# Designing a minibinder for a Clostridia PIN domain protein

The target is a PIN domain-containing protein from Clostridia.

Target sequence: MPVRLNVCSMNKKPKVFLDACCWIAAAISPDGGSAKILKLAKAGYIQIVVTKEILIEAHRNIKEDKKNGKKALTRFYCELQTTKIITVDEPTNEEKDCWRSLVAEKDCHVLAGAYKANADFLVSLDKKHILTEKVKKEFPIPVMDTKEFLTEILSNF

Starting binder sequence: MLKELFKNPETFKKAFEIIVENGIFELFDKFLKERGYSLIDVFLSGRDLAAEKLGDFFVYYYKKQ

Here is the predicted structure of the unmutated complex.
């Protein structure tokens, strides 16, 4: 069983590291799963933790989205204003290199960031690079998609 | 000043929508960078700083019209 009992028994709110794809999805789809996670943070049930590299990656991808970019960009920055977010220091190259065996070099910042933040959950929508069986098995922090996370956290309230 | 107006969340959102919808977002980003600010950092620091910088930008932009 995953860390379900730890979440259920906790007196303090879980720390959740959101991958850039989740920030992008929340900006594009205000009624989607990623947006619901941000609503939980606004309501005080979870604590969002991030690195600036995650937010920079999200900004870049939202800005390049030809269909949704303007509305999504507005939502993204308004979320930064309204959601309780804790930023952690960027992982060093050495800290990122620890995860080269699990993910490609370009994705190491995600795992290293979550680890440095002491996150209770790493949430992503990247099935190809982050939500792999290898990462889920070997990364010390529970890794799941937005649906799995919402199922996990809401069943423990 | 515009700073005080933009401390209101509804007014702030509408003002930022104007920047994005009128295609002057990159000018706002450049305006901040030239003054030693990061757009992401400004928006993460809370409404007061974001309202101040948004107000400063609108004054700057309209003076150049």
């Amino acid at each position: 069983m995953p860390v379900r009992l730890n979440v259920c028994s906790m007196n303090k709110k879980p720390k959740v590291f959101l991958d850039a794809c989740c920030w992008i999805a929340a900006a594009i789809s205000p009624d989607g799963g990623s947006a619901k996670i941000l609503k939980l943070a606004k309501a005080g049930y979870i604590q969002i933790v991030v690195t600036k590299e995650i937010l920079i990656e999200a900004h870049r991808n939202i800005k390049e989205d030809k269909k949704n970019g303007k509305k999504a960009l507005t939502r993204f920055y308004c979320e930064l204003q309204t959601t309780k977010i804790i930023t952690v220091d960027e992982p060093t190259n050495e800290e990122k290199d620890c995860w080269r065996s699990l993910v490609a070099e370009k994705d190491c910042h995600v795992l290293a960031g979550a680890y440095k933040a002491n996150a209770d959950f790493l949430v992503s929508l990247d099935k190809k690079h982050i939500l792999t069986e290898k990462v889920k098995k070997e990364f010390p922090i529970p890794v799941m998609d937005t649906k799995e996370f919402l199922t996990e956290i809401l069943s423990n309230f | 000043m515009l700073k005080e107006l933009f401390k209101n969340p509804e007014t702030f959102k509408k003002a930022f929508e104007i920047i994005v919808e009128n295609g002057i977002f990159e000018l706002f980003d450049k305006f901040l960078k030239e003054r030693g600010y990061s757009l992401i950092d400004v928006f993460l620091s809370g409404r007061d700083l974001a309202a101040e910088k948004l107000g400063d930008f609108f004054v700057y932009y309209y003076k150049k019209q």

All structures and binding changes described here are computed predictions, not laboratory measurements.

## Helix 4 and its surroundings

Problem: What happens when we mutate the binder's Asp41 to Tyr, in helix 4?

Solution: Computed binding goes down. Asp41 forms a salt bridge with the target's Lys52, whereas Tyr finds no lasting contact. A neutral ring apparently cannot replace the negative charge facing this lysine. The starting sequence remains the working design.

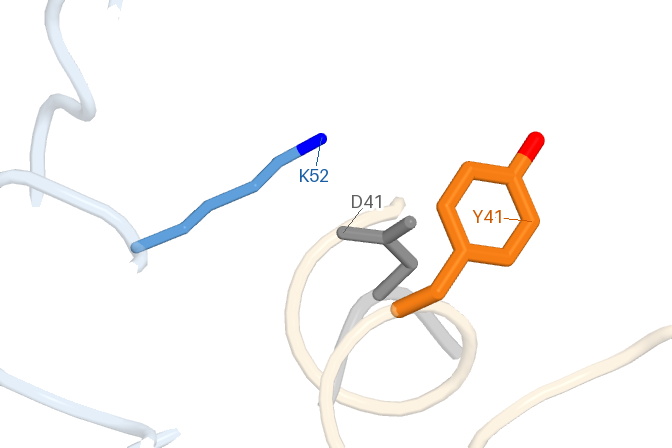
Asp41 to Tyr beside the target's Lys52, with the old side chain gray, the new one orange and target residues blue. Dashes in these pictures mark polar contacts in a single prediction; some don't hold up in repeat predictions, and the text doesn't count them.

Problem: How does the binder fare with Pro9 to Glu in helix 2, Leu39 to Ile in helix 4 and Asp56 to Asn in helix 5?

Solution: The variant ranks better and becomes the working design. Ile39 packs against the target's Tyr77, as Leu did. Glu9 grazes the target's Thr82, where Pro had no steady contact, and position 56 stays off the interface. The binder's Glu17 also gains contact with the target's Thr74. These modest shifts do not reveal which mutation helps.

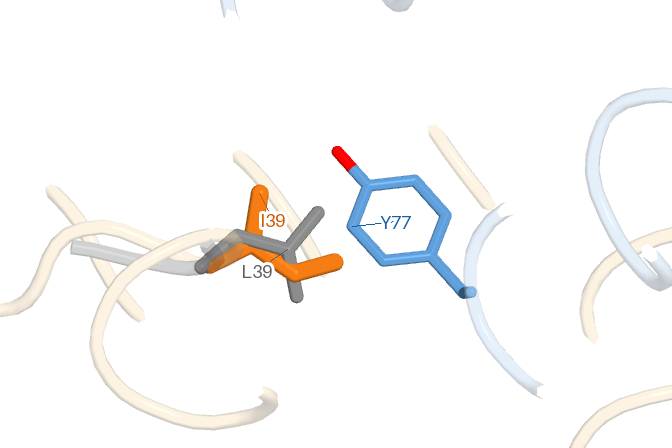
Leu39 to Ile, with the target's Tyr77.

Problem: What follows from Ile39 to Phe?

Solution: The modelled interface deteriorates sharply, and we keep Ile. It rests against the target's Tyr77, but with Phe the binder has no reliable placement. Since both Leu and Ile fit, this spot probably suits a medium aliphatic side chain better than a broad, rigid ring.

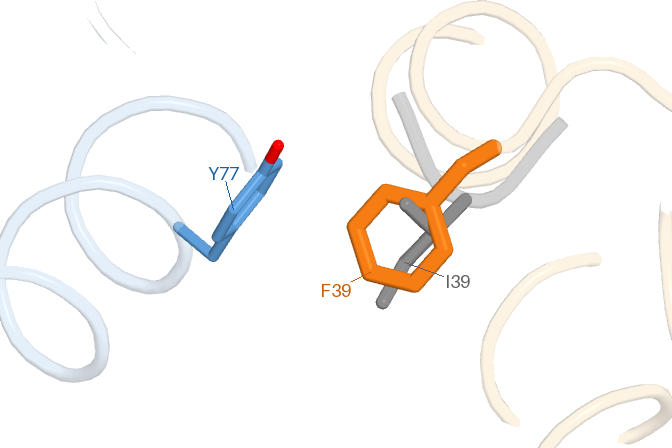
Ile39 to Phe, next to the target's Tyr77.

## Helices 2 and 3 at the interface

Problem: What is the combined effect of Phe16 to Tyr and Val20 to Asp, both in helix 2, with Asp41 to Gln?

Solution: This variant ranks far worse and is dropped. In the working design, Phe16 lies against the target's Thr74 and Tyr77, Val20 against its Lys70 and Leu73, and Asp41 pairs with its Lys52. The variant cannot be placed with confidence. Putting a hydroxyl and a charge into packed positions could be costly, as could losing the salt bridge, but we cannot separate these effects.

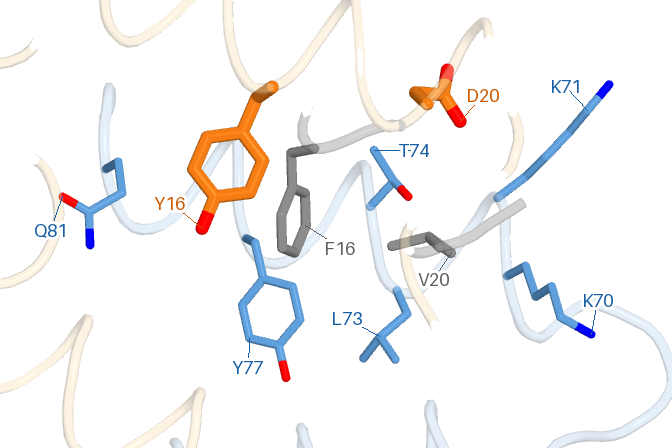
Phe16 to Tyr and Val20 to Asp, with target residues including Lys70, Leu73, Thr74 and Tyr77.

Problem: Where do we stand after Glu21 to Asp in helix 2, plus Phe25 to Met and Glu26 to Tyr in helix 3?

Solution: Computed binding falls a long way, so the working design stays. Phe25 packs against the target's His59, Leu73 and Tyr77, while Met only brushes Leu73 and Thr74. Asp21 loses the backbone hydrogen bond Glu made with the target's Lys70, and Tyr26 loses a faint contact with its Lys63. Small gains elsewhere do not compensate. The missing ring is a plausible cause, though all three positions give something up.

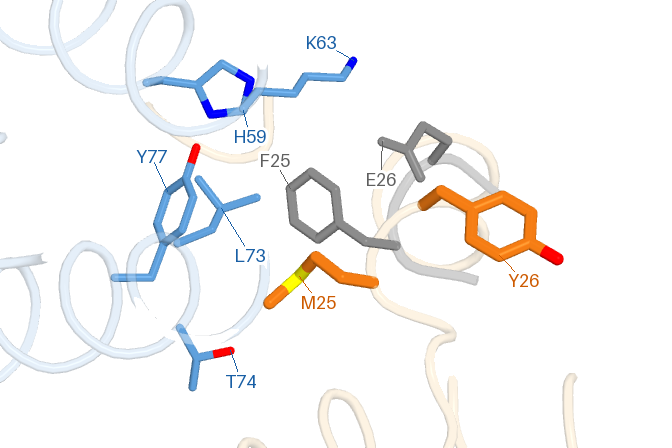
Phe25 to Met and Glu26 to Tyr, with the target's His59, Lys63, Leu73, Thr74 and Tyr77.

Problem: How does helix 2 take Glu9 to Asn, Val20 to Trp and Glu21 to Tyr?

Solution: We expect a much weaker binder and discard it. No dependable binding arrangement emerges. Previously, Glu9 grazed the target's Thr82, Val20 packed against its Lys70 and Leu73, and Glu21 had the backbone hydrogen bond with Lys70. Two large rings may crowd this end of the helix, although neither is tested alone.

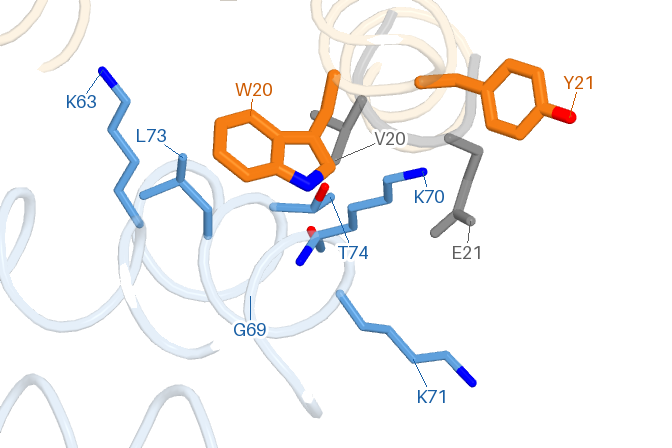
Val20 to Trp and Glu21 to Tyr, with target residues including Lys70, Lys71, Leu73 and Thr74.

## The surface around the target's Tyr77

Problem: What does Phe43 to Trp do in helix 4?

Solution: The ranking is essentially unchanged, and Phe stays. Trp keeps the packing against the target's Tyr77 and Gln81 and the backbone hydrogen bond with Gln81, but loses Leu80. The binder's Asp29 gains a salt bridge to the target's Lys63, and its Leu44 reaches Ile85. Meanwhile, the binder's Phe12, Lys13 and Arg47 lose contacts with Gln81 or Cys78. The gains and losses seem to cancel.

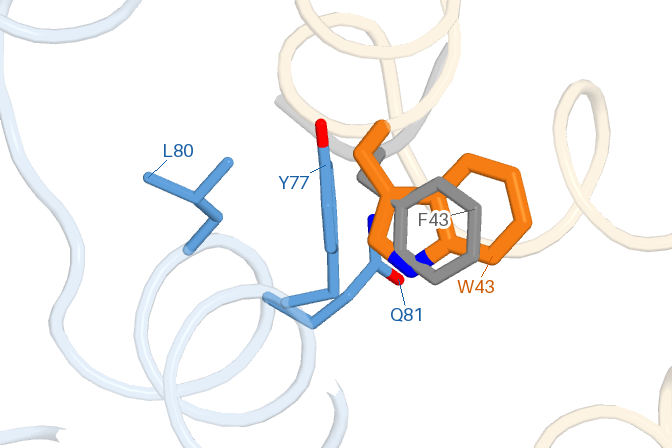
Phe43 to Trp, with the target's Tyr77, Leu80 and Gln81.

Problem: And what about Ile40 to Phe, on the same helix?

Solution: The modelled interface improves, and Phe40 joins the working design. Ile touches the target's Leu55, Ile56 and Tyr77. Phe retains these and extends to Phe76 and Leu80, suggesting that the ring fills a hydrophobic patch more completely. The binder's neighboring residues adjust: Leu44 trades the target's Leu55 for Ile85, and Phe43 leaves Leu80.

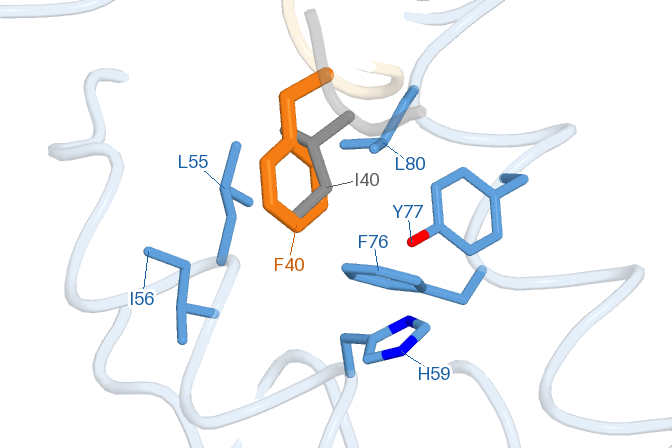
Ile40 to Phe, with the target's Leu55, Ile56, His59, Phe76, Tyr77 and Leu80.

Problem: How does Phe43 to Leu compare?

Solution: It ranks far worse, so we retain Phe. The ring lies against the target's Tyr77, and with Leu the binder's placement becomes uncertain. Because Trp is tolerated, hydrophobicity alone seems insufficient here. A broad aromatic face probably matters.

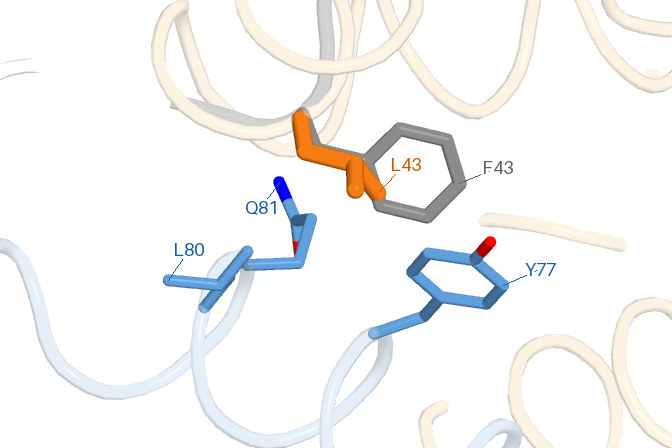
Phe43 to Leu, with the target's Tyr77, Leu80 and Gln81.

Problem: What comes of Lys13 to Asp in helix 2, together with Arg47 to Thr in helix 5?

Solution: Computed binding drops steeply, and neither mutation is kept. Lys13 packs against the target's Cys78 and Arg47 against its Gln81, while the variant yields no trustworthy complex. Lys and Arg offer long hydrocarbon stems as well as charge. Shorter replacements may lack that reach, though both positive charges are also lost.

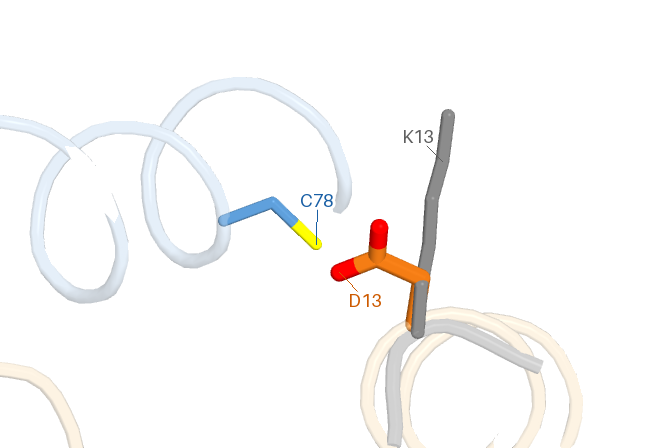
Lys13 to Asp near the target's Cys78, with the variant laid onto the earlier design's pose.

Problem: What if we combine Phe25 to His, Phe40 to Leu and Asp41 to Asn?

Solution: The prediction is for a far weaker binder, which we set aside. It has no convincing position on the target. Phe25 covered the target's His59, Leu73 and Tyr77, Phe40 filled the patch around Leu55 and Phe76, and Asp41 paired with Lys52. The replacements are respectively more polar, smaller and uncharged, and any of them could contribute.

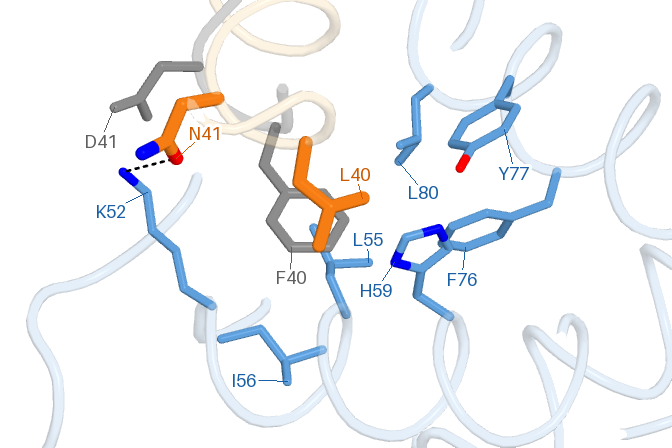
Phe40 to Leu and Asp41 to Asn, with target residues including Lys52, Leu55, Phe76 and Tyr77.

## Near the target's Lys70 and Lys52

Problem: What is the effect of Glu21 to Gln by itself?

Solution: Computed binding holds about level, and Glu stays. Both residues pack against the target's Lys70 and share a backbone hydrogen bond with it. Gln has nearly the same shape without the charge, so the charge appears dispensable here.

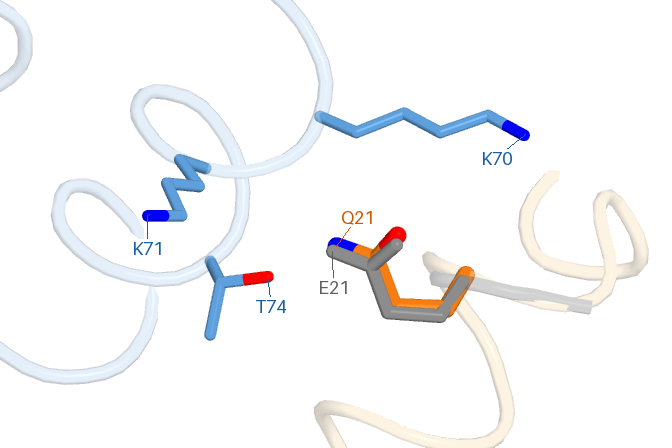
Glu21 to Gln, with the target's Lys70, Lys71 and Thr74.

Problem: How do we fare with Ile18 to Ser in helix 2 and Ser38 to Asp in the loop before helix 4?

Solution: The variant is expected to be a stronger binder and becomes the working design. Asp38 forms a salt bridge with the target's Lys52, where Ser had no steady contact, and so joins Asp41 at that lysine. The binder's Ala50 also comes to rest against the target's Gln81. Position 18 stays off the interface, making the new charge pair the likelier explanation, though it is not isolated.

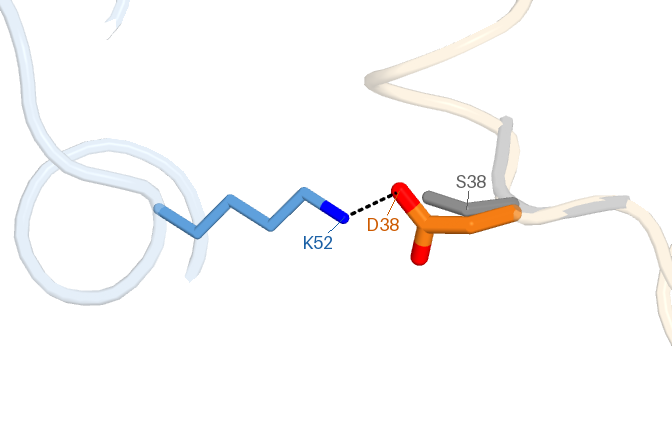
Ser38 to Asp, with the target's Lys52.

## Around the target's Cys78 and Gln81

Problem: What happens with Lys13 to Tyr alongside Glu21 to Gln?

Solution: The modelled interface deteriorates, and the working design stands. Tyr13 preserves the packing against the target's Cys78 and adds a hydrogen bond to its Gln81. However, the binder's Phe43 and Gly46 lose their backbone hydrogen bonds with Gln81, and Ala50 loses contact with it. Gln21 keeps its backbone bond with the target's Lys70 but no longer packs there. Since Gln21 made little difference earlier, Tyr13 is the likelier cause, perhaps by disturbing Gln81's existing partners.

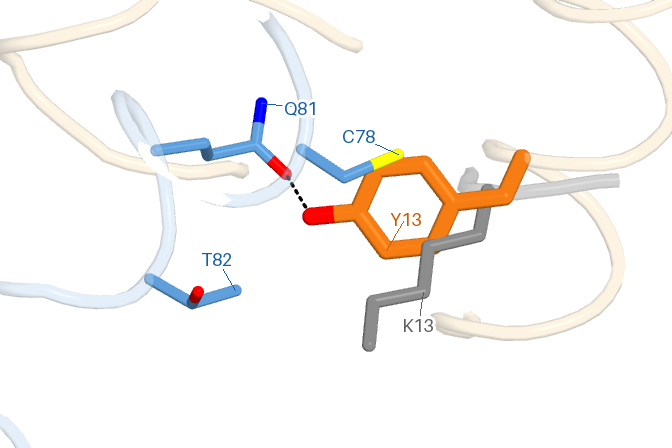
Lys13 to Tyr, with the target's Cys78, Gln81 and Thr82.

Problem: What do Lys13 to Met, Ile39 to Phe and Phe43 to Leu do together?

Solution: They rank far worse and are not carried forward. Met13 still touches the target's Cys78, and Phe39 its Tyr77. Leu43 packs against Tyr77, Leu80 and Gln81 but lacks the backbone hydrogen bond. The binder's aromatic residues also shift: Phe16 leaves Thr74, Phe25 leaves Leu73, and Phe40 trades Tyr77 for His59. Phe39 and Leu43 each fared badly alone, so we learn little about Met13.

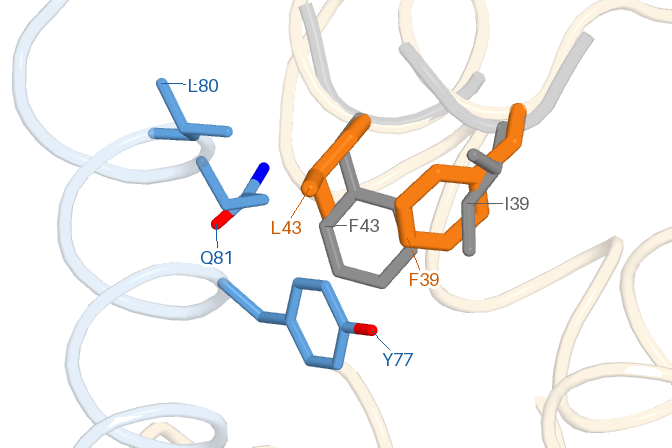
Phe43 to Leu and Ile39 to Phe, with the target's Tyr77, Leu80 and Gln81.

Problem: What changes with Ala50 to Ser, in helix 5?

Solution: Computed binding goes down, so Ala remains. Ser replaces packing against the target's Gln81 with a hydrogen bond to it. Yet the backbone bonds from the binder's Phe43 to Gln81 and Glu21 to Lys70 disappear, as does Phe25's contact with Leu73. The new bond may shift the whole binder, costing more than it brings.

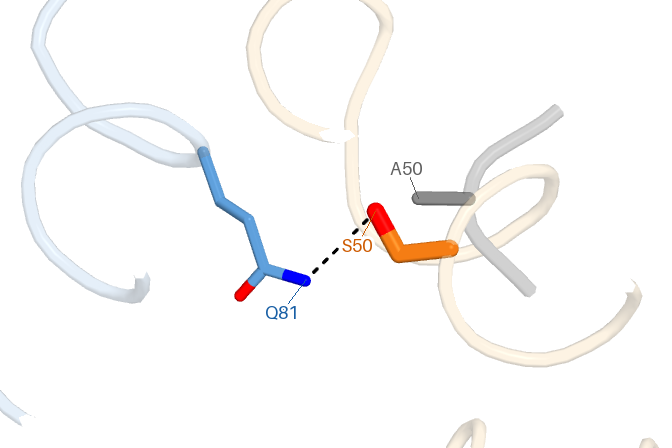
Ala50 to Ser, with the target's Gln81.

Problem: How does a variant with Phe16 to Ile, Glu26 to Trp and Phe43 to Leu rank?

Solution: It ranks worse, and we pass it over. Ile16 keeps the target's Tyr77 but exchanges Thr74 for Cys78. Trp26 loses the packing and salt bridge that Glu makes with the target's Lys63. Leu43 again adds Leu80 and gives up the backbone bond with Gln81. The binder's Ile39 and Phe40 leave Tyr77, although Val20 reaches it. Smaller side chains at 16 and 43 may unsettle this packing, but the contacts do not explain why the drop is milder than with Leu43 alone.

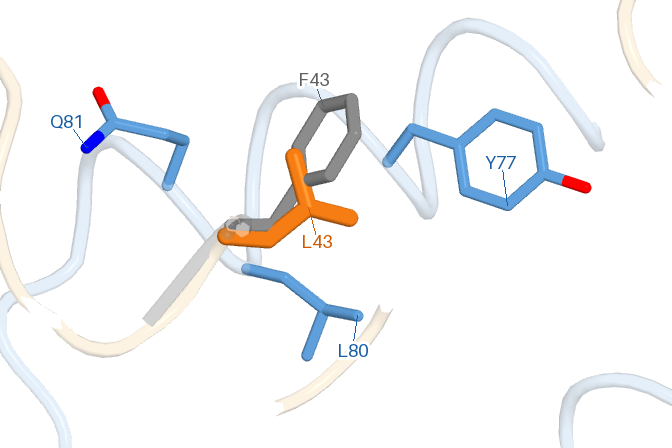
Phe43 to Leu, with the target's Tyr77, Leu80 and Gln81.

## Along helix 5

Problem: What results from Leu49 to Glu and Gly55 to Ala?

Solution: The modelled interface is about as good as before, and the working design is unchanged. Neither position makes steady contact with the target before or after mutation, which probably explains the indifference.

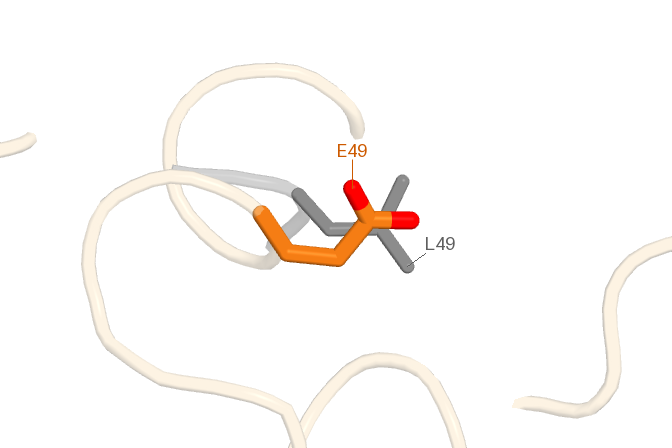
Leu49 to Glu, with no target residue close enough to be drawn.

## What this target wants from a binder

The best design carries Pro9 to Glu, Ile18 to Ser, Ser38 to Asp, Leu39 to Ile, Ile40 to Phe and Asp56 to Asn. It ranks far better than the start, and its interface is predicted with confidence.

Final sequence: MLKELFKNEETFKKAFESIVENGIFELFDKFLKERGYDIFDVFLSGRDLAAEKLGNFFVYYYKKQ

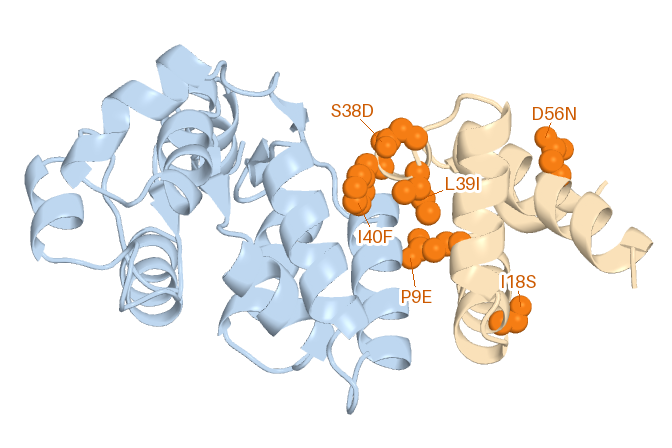
The final complex, with the target pale blue, the binder pale orange and side chains that differ from the start as orange spheres.

The predictions favor a hydrophobic cluster around the target's Tyr77, built from the binder's Phe16, Phe25, Ile39, Phe40 and Phe43. Position 40 does better with Phe than Ile, position 43 prefers an aromatic ring, and position 39 suits a medium aliphatic side chain. Retaining Phe16, Phe25 and the compact Val20 also looks sensible, although they are only changed in combinations.

Around this cluster, the predictions favor acidic residues at binder positions 38 and 41, facing the target's Lys52. The best design also keeps Glu26 opposite Lys63 and the long side chains of Lys13 and Arg47 against Cys78 and Gln81. Position 21 accepts Glu or Gln, and position 50 prefers Ala to Ser.

They argue against Phe at 39, Leu at 43 and giving up the charge at 41. They also caution against adding hydrogen-bond partners for the target's Gln81, since both variants that do so lose existing backbone bonds and rank worse.